# Shaping an antibody against a bacterial thioredoxin protein

The starting design is an antibody Fv that has no well-defined position on its target, a thioredoxin protein from Alphaproteobacteria. All structures and shifts in binding described here come from computation, and none has been checked by experiment.

Target, possibly one domain of the full protein: MLKKLDQIEEARKLGDPVALERELAANPDNHEARLKLAKILNVEGRRDEAAEHLLQIMRKDRAFDDDGARRQLLQFFEVWGFKDPATVAARRKLSAMLFS

Starting design: VH: QVQLVQSGAEVKKPGSSVKVSCKASGYTFKSGDYHWVRQAPGQGLEWMGEIYVDLGTADYNQRFKGRVTITADESTSTAYMELSSLRSEDTAVYYCARDESDNMFTIDIWGQGTLVTVSS VL: DIVMTQTPLSLSVTPGQPASISCRSSQSLLESSGYTLIHWYLQKPGQSPQLLIYEVSNRASGVPDRFSGSGSGTDFTLKISRVEAEDVGVYYCMQMSPDENTFGQGTKLEIK

Predicted structure:
Amino acid sequence: MLKKLDQIEEARKLGDPVALERELAANPDNHEARLKLAKILNVEGRRDEAAEHLLQIMRKDRAFDDDGARRQLLQFFEVWGFKDPATVAARRKLSAMLFS
Amino acid sequence: QVQLVQSGAEVKKPGSSVKVSCKASGYTFKSGDYHWVRQAPGQGLEWMGEIYVDLGTADYNQRFKGRVTITADESTSTAYMELSSLRSEDTAVYYCARDESDNMFTIDIWGQGTLVTVSS
Amino acid sequence: DIVMTQTPLSLSVTPGQPASISCRSSQSLLESSGYTLIHWYLQKPGQSPQLLIYEVSNRASGVPDRFSGSGSGTDFTLKISRVEAEDVGVYYCMQMSPDENTFGQGTKLEIK
Repeated sequence: MLKKLDQIEEARKLGDPVALERELAANPDNHEARLKLAKILNVEGRRDEAAEHLLQIMRKDRAFDDDGARRQLLQFFEVWGFKDPATVAARRKLSAMLFS
Repeated sequence: QVQLVQSGAEVKKPGSSVKVSCKASGYTFKSGDYHWVRQAPGQGLEWMGEIYVDLGTADYNQRFKGRVTITADESTSTAYMELSSLRSEDTAVYYCARDESDNMFTIDIWGQGTLVTVSS
Repeated sequence: DIVMTQTPLSLSVTPGQPASISCRSSQSLLESSGYTLIHWYLQKPGQSPQLLIYEVSNRASGVPDRFSGSGSGTDFTLKISRVEAEDVGVYYCMQMSPDENTFGQGTKLEIK
């Protein structure tokens, strides 16, 4: 409950998702923009899309923002629940990435 | 052969802590999630918590109010459960159990159990 | 909290006869988690629990086909079509949901 409210409040400060999508079209490796977009998508209930953006950061630059994409993904899981379908799907993709 | 082998029985005084180990073998340690379940004498099974080794985070039964800590050491393929501020009602057999990543949240392998006796 | 209630708590069965154990959840598991994660375990005397049935109705590897599971919503059942001496022990249902994992209180099966 409280962590969900924190995520909503943070997302409100991150700007316009349409503008972030345009930035990513121009530079797909703009990890900062991708992280912001993931946070906004999460609040909009688009959990699988939010997770996929974080996984893309991890594929390209695991060290970005001091392992920030992974840390953010864990924060999403805490709100979604560890048995939520989006959490399960993201964990399976993360496991495939780490064990490949 | 997939196995979970736990540390031996312990006798503890009230107010102390116990740390039980659970060594996994026969599969890739990081592919598993590890649960801790206890059973007081003559009673049923009580879920204590689990660790998601791939994520490096644990999830706890709130009934233990921060007394339980679950960790893992990937280099030794060993999960640990530490229970602090022990009371006589914590006397139980403590099991570790595995829930593999290809699973559907299904505990399939159990350790042999570790008896912890708390007495003055 | 999701409470799992098993009935009966104790069962005495003549060898060769059927047995049925019920497990009822205080909430619908499908709506709570998006999965129906009901599992059945047998704890034989002096042993660790072992998996019998996972996800309501799937038999674990090596489990005889005389064991079957069924149910939906809040009501789940484990059936043994013909009880054998090796089936003695305590049977537990277990639910797994986003916020908690809970065992039923157990059903002790004995041979008459």

HC and LC mark the antibody's heavy and light chains. Numbering runs sequentially along each chain.

## Heavy-chain loops H1 and H2

The first mutant is HC p.Glu50Met, in H2, where the uncertain starting pose leaves the glutamate's contacts unknown. Predicted affinity is far higher, and this becomes the best design so far. The methionine has no consistent target partner, so contacts don't explain the gain, though removing a charge may help nearby loops settle.

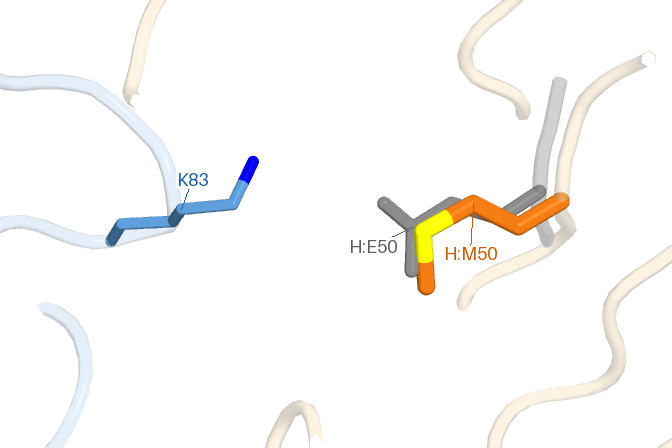
HC p.Glu50Met near target Lys83, with the old side chain gray, the new one orange and the target blue. Here and below, any dashes link polar atoms that lie close in one sampled model; the text counts only contacts that most of the models share.

HC p.Thr28Val replaces an H1 threonine resting against target Phe99. Predicted affinity hardly moves, and the threonine stays. Valine, similar in shape, meets the same ring, suggesting that the hydroxyl matters little.

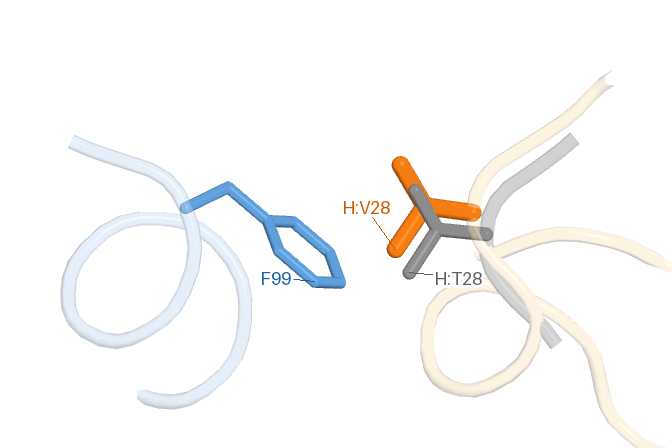
HC p.Thr28Val beside target Phe99.

## The light chain and neighboring H3

In L3, LC p.Pro98Tyr changes a proline that grazes target Lys83. This mutant has higher predicted affinity and is carried forward. The tyrosine's backbone hydrogen-bonds to that lysine, while another backbone bond to it shifts from LC Ser97 to LC Met96. Losing proline's rigid ring may let the loop fit more comfortably.

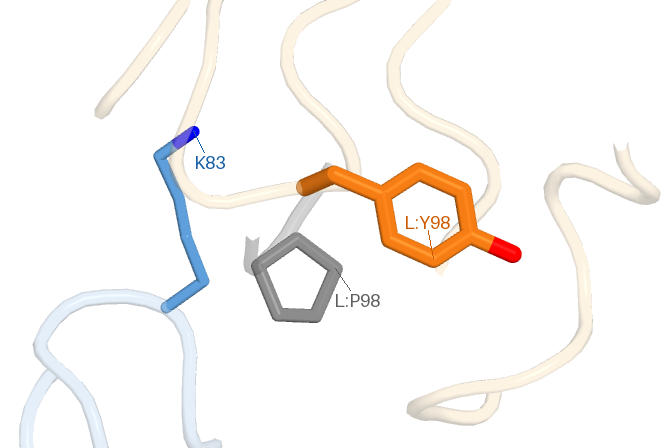
LC p.Pro98Tyr beside target Lys83.

HC p.Asp102Gln neutralizes an H3 residue that only brushes target Arg92. With predicted affinity about level, the swap is set aside. Glutamine's contact is just as marginal, which may be why the charge makes little difference.

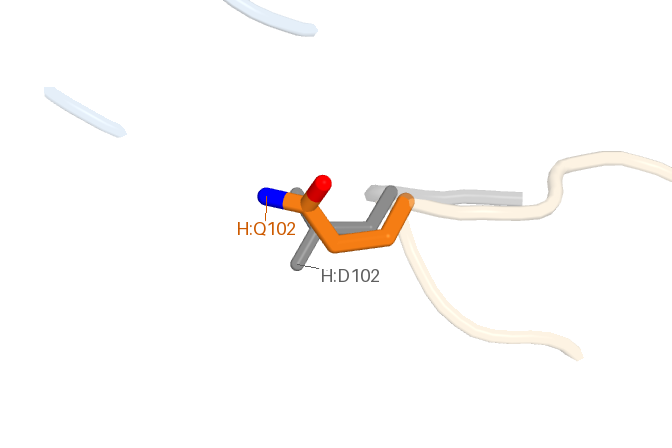
HC p.Asp102Gln, with no target residue close enough to draw.

LC p.Ser33Met lengthens an L1 side chain lying just within reach of target Pro85. Predicted affinity is much the same, so serine remains. Methionine settles against target Pro85 and Val88, a reminder that added contact need not bring a gain.

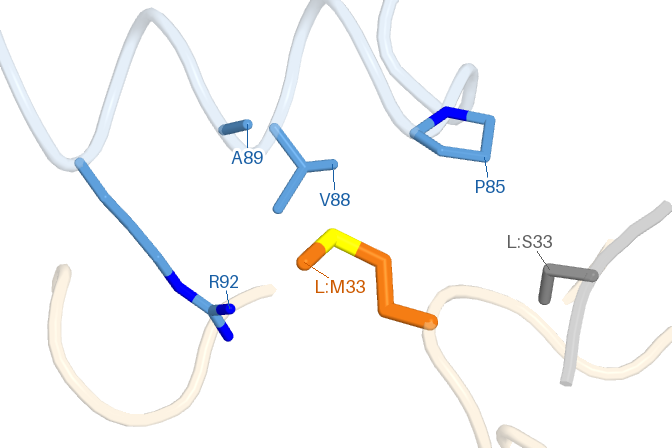
LC p.Ser33Met with target Pro85, Val88, Ala89 and Arg92, the old binder laid onto the new pose.

LC p.Tyr98Thr revisits the tyrosine whose backbone bonds to target Lys83. There is no real change in predicted affinity, and tyrosine is retained. Threonine makes the same bond, so the earlier gain probably owes more to losing proline than to adding an aromatic ring.

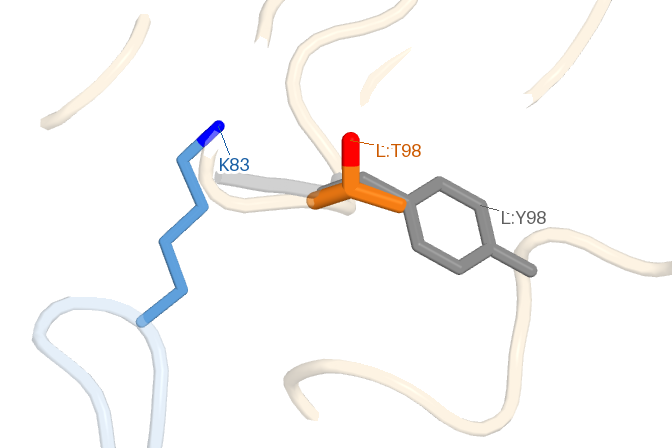
LC p.Tyr98Thr beside target Lys83.

## Along the target's last helix

HC p.Ser31Ala removes the hydroxyl from an H1 serine lying against target Phe99. Predicted affinity holds steady, leaving the best design so far unchanged. Alanine keeps the contact, which apparently needs no polar group.

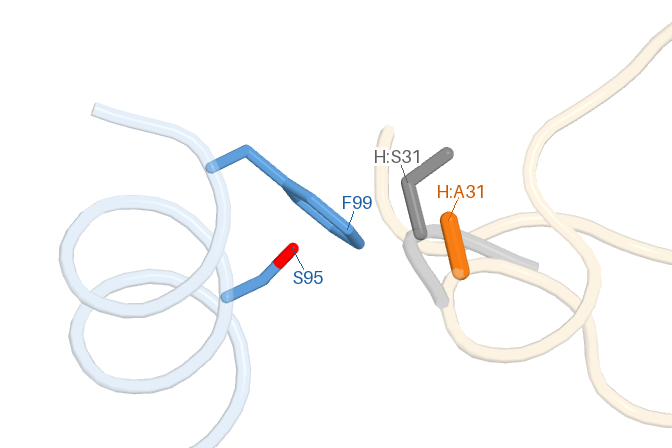
HC p.Ser31Ala with target Ser95 and Phe99.

HC p.Asp102Trp puts an aromatic side chain in place of the aspartate skimming target Arg92. Predicted affinity is lower, and the swap is dropped. Tryptophan reaches target Ala96, but that small nonpolar surface may not repay the cost of accommodating so large a ring.

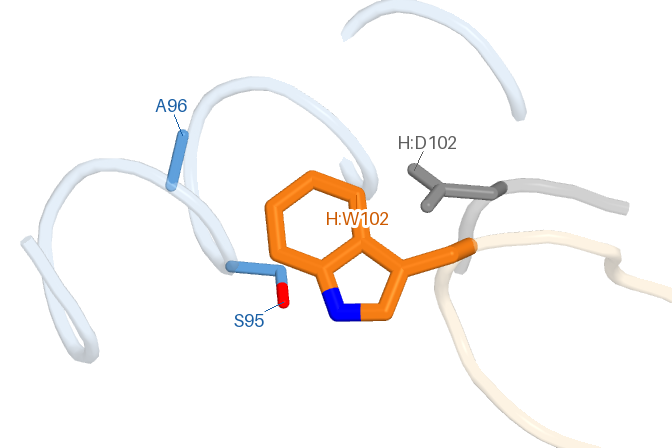
HC p.Asp102Trp with target Ser95 and Ala96.

In H1, HC p.Asp33Ile replaces an aspartate that forms a salt bridge with target Arg91. The result is far lower predicted affinity, so aspartate stays. The mutant can no longer be placed reliably on the target, plausibly because isoleucine offers the arginine neither an opposite charge nor a side-chain hydrogen bond.

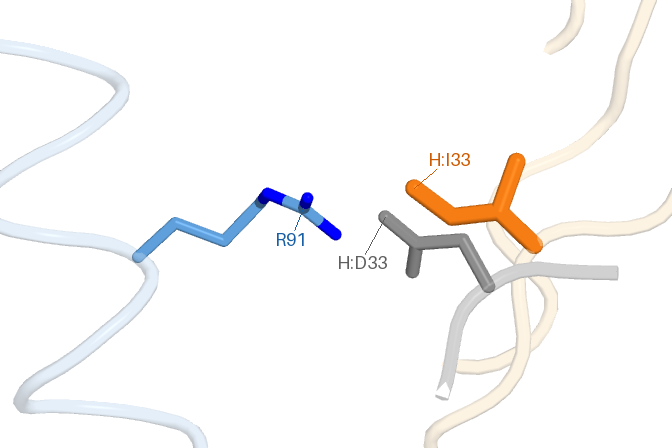
HC p.Asp33Ile beside target Arg91.

The next mutant combines HC p.Ser31Ala, HC p.Ser101Ile, HC p.Asp102Gln and LC p.Ser33Asn. Beforehand, HC Ser31 rests on target Phe99, and the backbone of HC Ser101 hydrogen-bonds to target Arg92. HC Asp102 grazes that arginine, as LC Ser33 does target Pro85. Predicted affinity comes out higher, and all four swaps join the best design so far.

HC Ile101 now lies against target Arg91 and Ser95, and LC Asn33 against target Pro85. HC Ala31 and HC Gln102 only brush target Phe99 and Arg92, respectively, while HC Met104 loses its packing against that arginine. Since the alanine and glutamine swaps do little alone, the isoleucine or asparagine may be responsible, but neither is isolated and the swaps could cooperate.

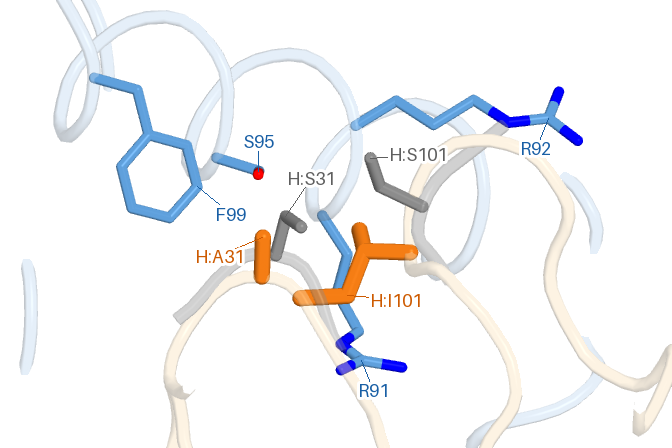
HC p.Ser101Ile and HC p.Ser31Ala with target Arg91, Arg92, Ser95 and Phe99.

HC p.Lys30Leu alters another H1 residue leaning on target Phe99. Predicted affinity is essentially unchanged, and lysine is kept. Leucine touches the same ring, suggesting that either side chain supplies enough hydrocarbon surface.

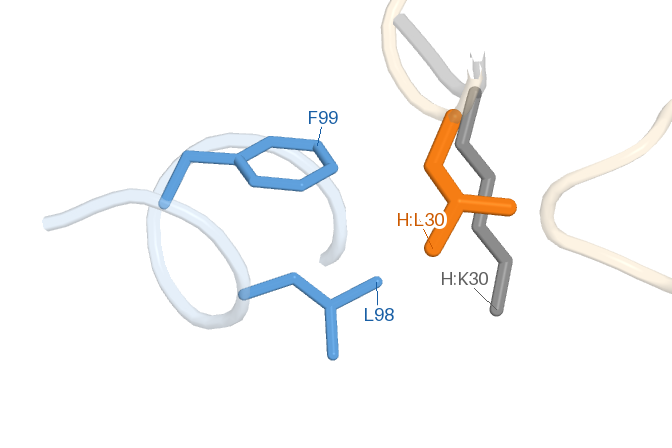
HC p.Lys30Leu with target Leu98 and Phe99.

## The loops around target Arg91

HC p.Ala31Tyr, HC p.Tyr52Glu, HC p.Leu55Val and HC p.Met104Lys arrive together. The original alanine skims target Phe99, the tyrosine lies against target Phe82 and Arg91, and the methionine against target Val88 and Arg91. The leucine nestles among target Leu74, Phe77, Phe82 and Arg91, with its backbone hydrogen-bonded to target Arg70.

Predicted affinity is far lower, and the set is discarded. No dependable pose emerges, so the new contacts are unknown. Shortening the leucine and putting charges at packing positions could both hurt, but no single swap can be blamed.

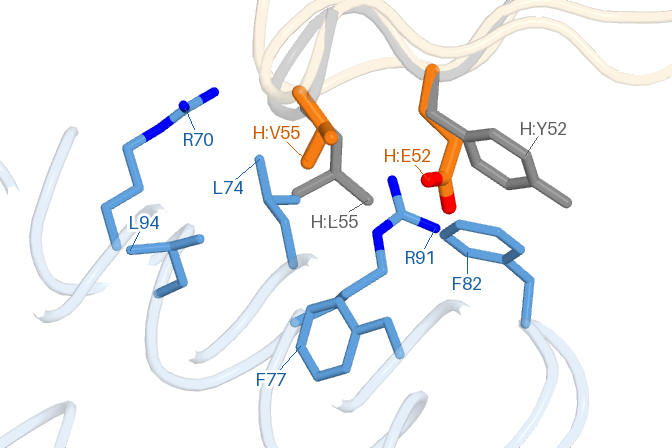
HC p.Leu55Val and HC p.Tyr52Glu laid onto the earlier design's pose, with target Arg70, Leu74, Phe77, Phe82, Arg91 and Leu94.

HC p.Met104Gln changes only the H3 methionine touching target Val88 and Arg91. Higher predicted affinity makes this the best design so far. Glutamine preserves that packing and adds hydrogen bonds to target Arg91 and the backbone of target Val88, while HC Gln102 settles against target Arg92. The likely advantage is a side chain of similar reach whose amide tip can both donate and accept hydrogen bonds.

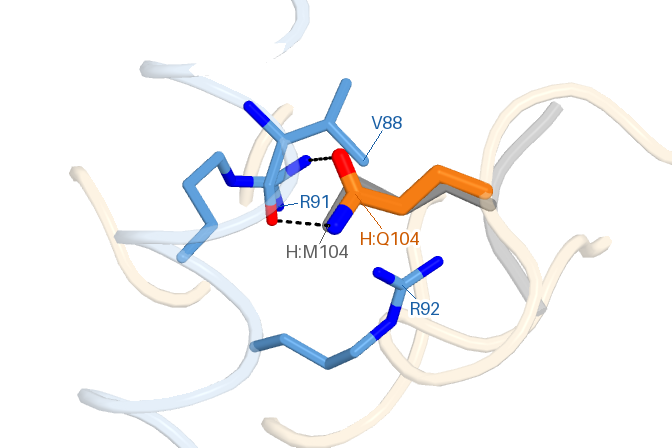
HC p.Met104Gln with target Val88, Arg91 and Arg92.

HC p.Gln104Pro then replaces that glutamine, with its bonds to target Val88 and Arg91. The mutant shows lower predicted affinity and is not kept. Proline still touches the valine, and HC Ala31 gains packing against target Phe99, but glutamine's hydrogen bonds and arginine contact are gone. Those losses, perhaps with a stiffer loop, probably account for the drop.

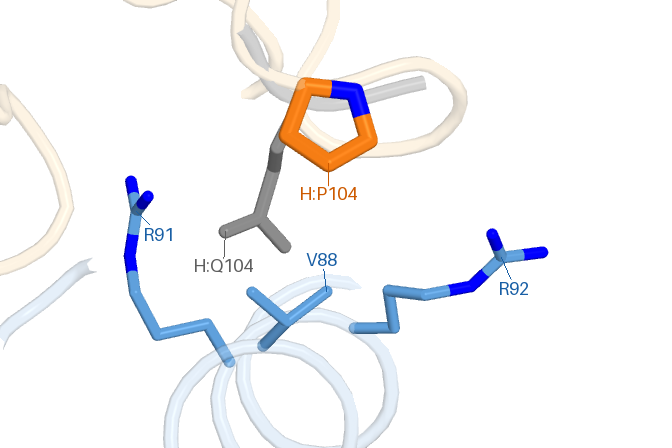
HC p.Gln104Pro with target Val88, Arg91 and Arg92.

Further along H3, HC p.Thr106Gly swaps a threonine with no lasting target contact. Predicted affinity ends up far lower, so threonine stays. Glycine has no regular partner either, but its neighbors rearrange. HC Gln104 gives up its packing and hydrogen bond with target Val88 and leans on target Arg92. HC Gln102 trades packing against that arginine for packing and a hydrogen bond with target Ser95. The threonine may support a loop shape that flexible glycine cannot hold.

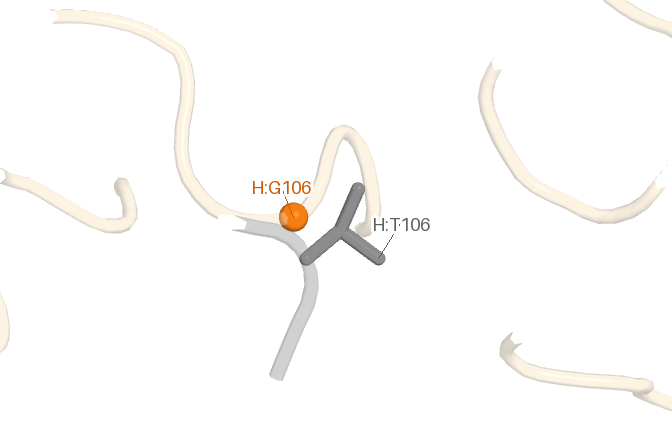
HC p.Thr106Gly, with no target residue close enough to draw.

## The whole interface

The best design overall carries HC p.Ser31Ala, HC p.Glu50Met, HC p.Ser101Ile, HC p.Asp102Gln and HC p.Met104Gln, plus LC p.Ser33Asn and LC p.Pro98Tyr. Its predicted affinity is far higher than the starting design's, and its interface is modelled with confidence.

Final design: VH: QVQLVQSGAEVKKPGSSVKVSCKASGYTFKAGDYHWVRQAPGQGLEWMGMIYVDLGTADYNQRFKGRVTITADESTSTAYMELSSLRSEDTAVYYCARDEIQNQFTIDIWGQGTLVTVSS VL: DIVMTQTPLSLSVTPGQPASISCRSSQSLLESNGYTLIHWYLQKPGQSPQLLIYEVSNRASGVPDRFSGSGSGTDFTLKISRVEAEDVGVYYCMQMSYDENTFGQGTKLEIK

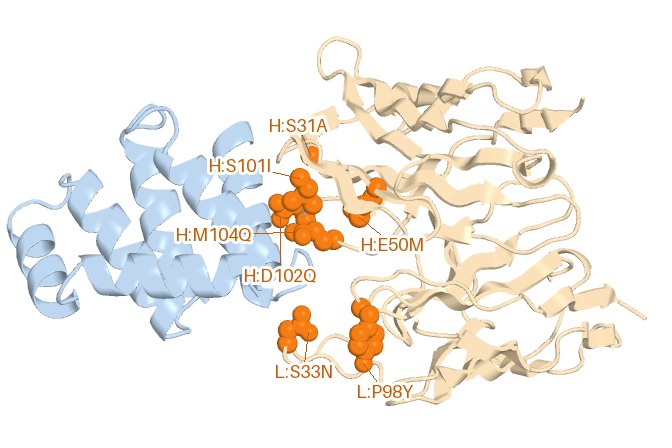
The final complex, with the target pale blue, the binder pale orange and side chains that differ from the start as orange spheres.

The predictions favor a binder that surrounds target Arg91. Acidic HC Asp33 and HC Asp54 form salt bridges with it, the neutral amide of HC Gln104 adds hydrogen bonding, and HC Tyr52, HC Leu55 and HC Ile101 supply packing. The adjacent nonpolar patch of target Leu74, Phe77 and Phe82 takes that same leucine, with aromatic HC Tyr52 and HC Phe105 helping to cover target Phe82.

Target Lys83 suits hydrogen-bond partners in L3: LC Asn101 and the backbones of LC Met96 and LC Tyr98, where threonine serves equally well. The H1 edge at target Phe99 tolerates modest swaps without rewarding them. Away from direct contact, the predictions prefer methionine to glutamate at HC position 50.

They argue against losing the acid at HC position 33, and against tryptophan at HC position 102, proline at HC position 104 or LC position 98, and glycine at HC position 106.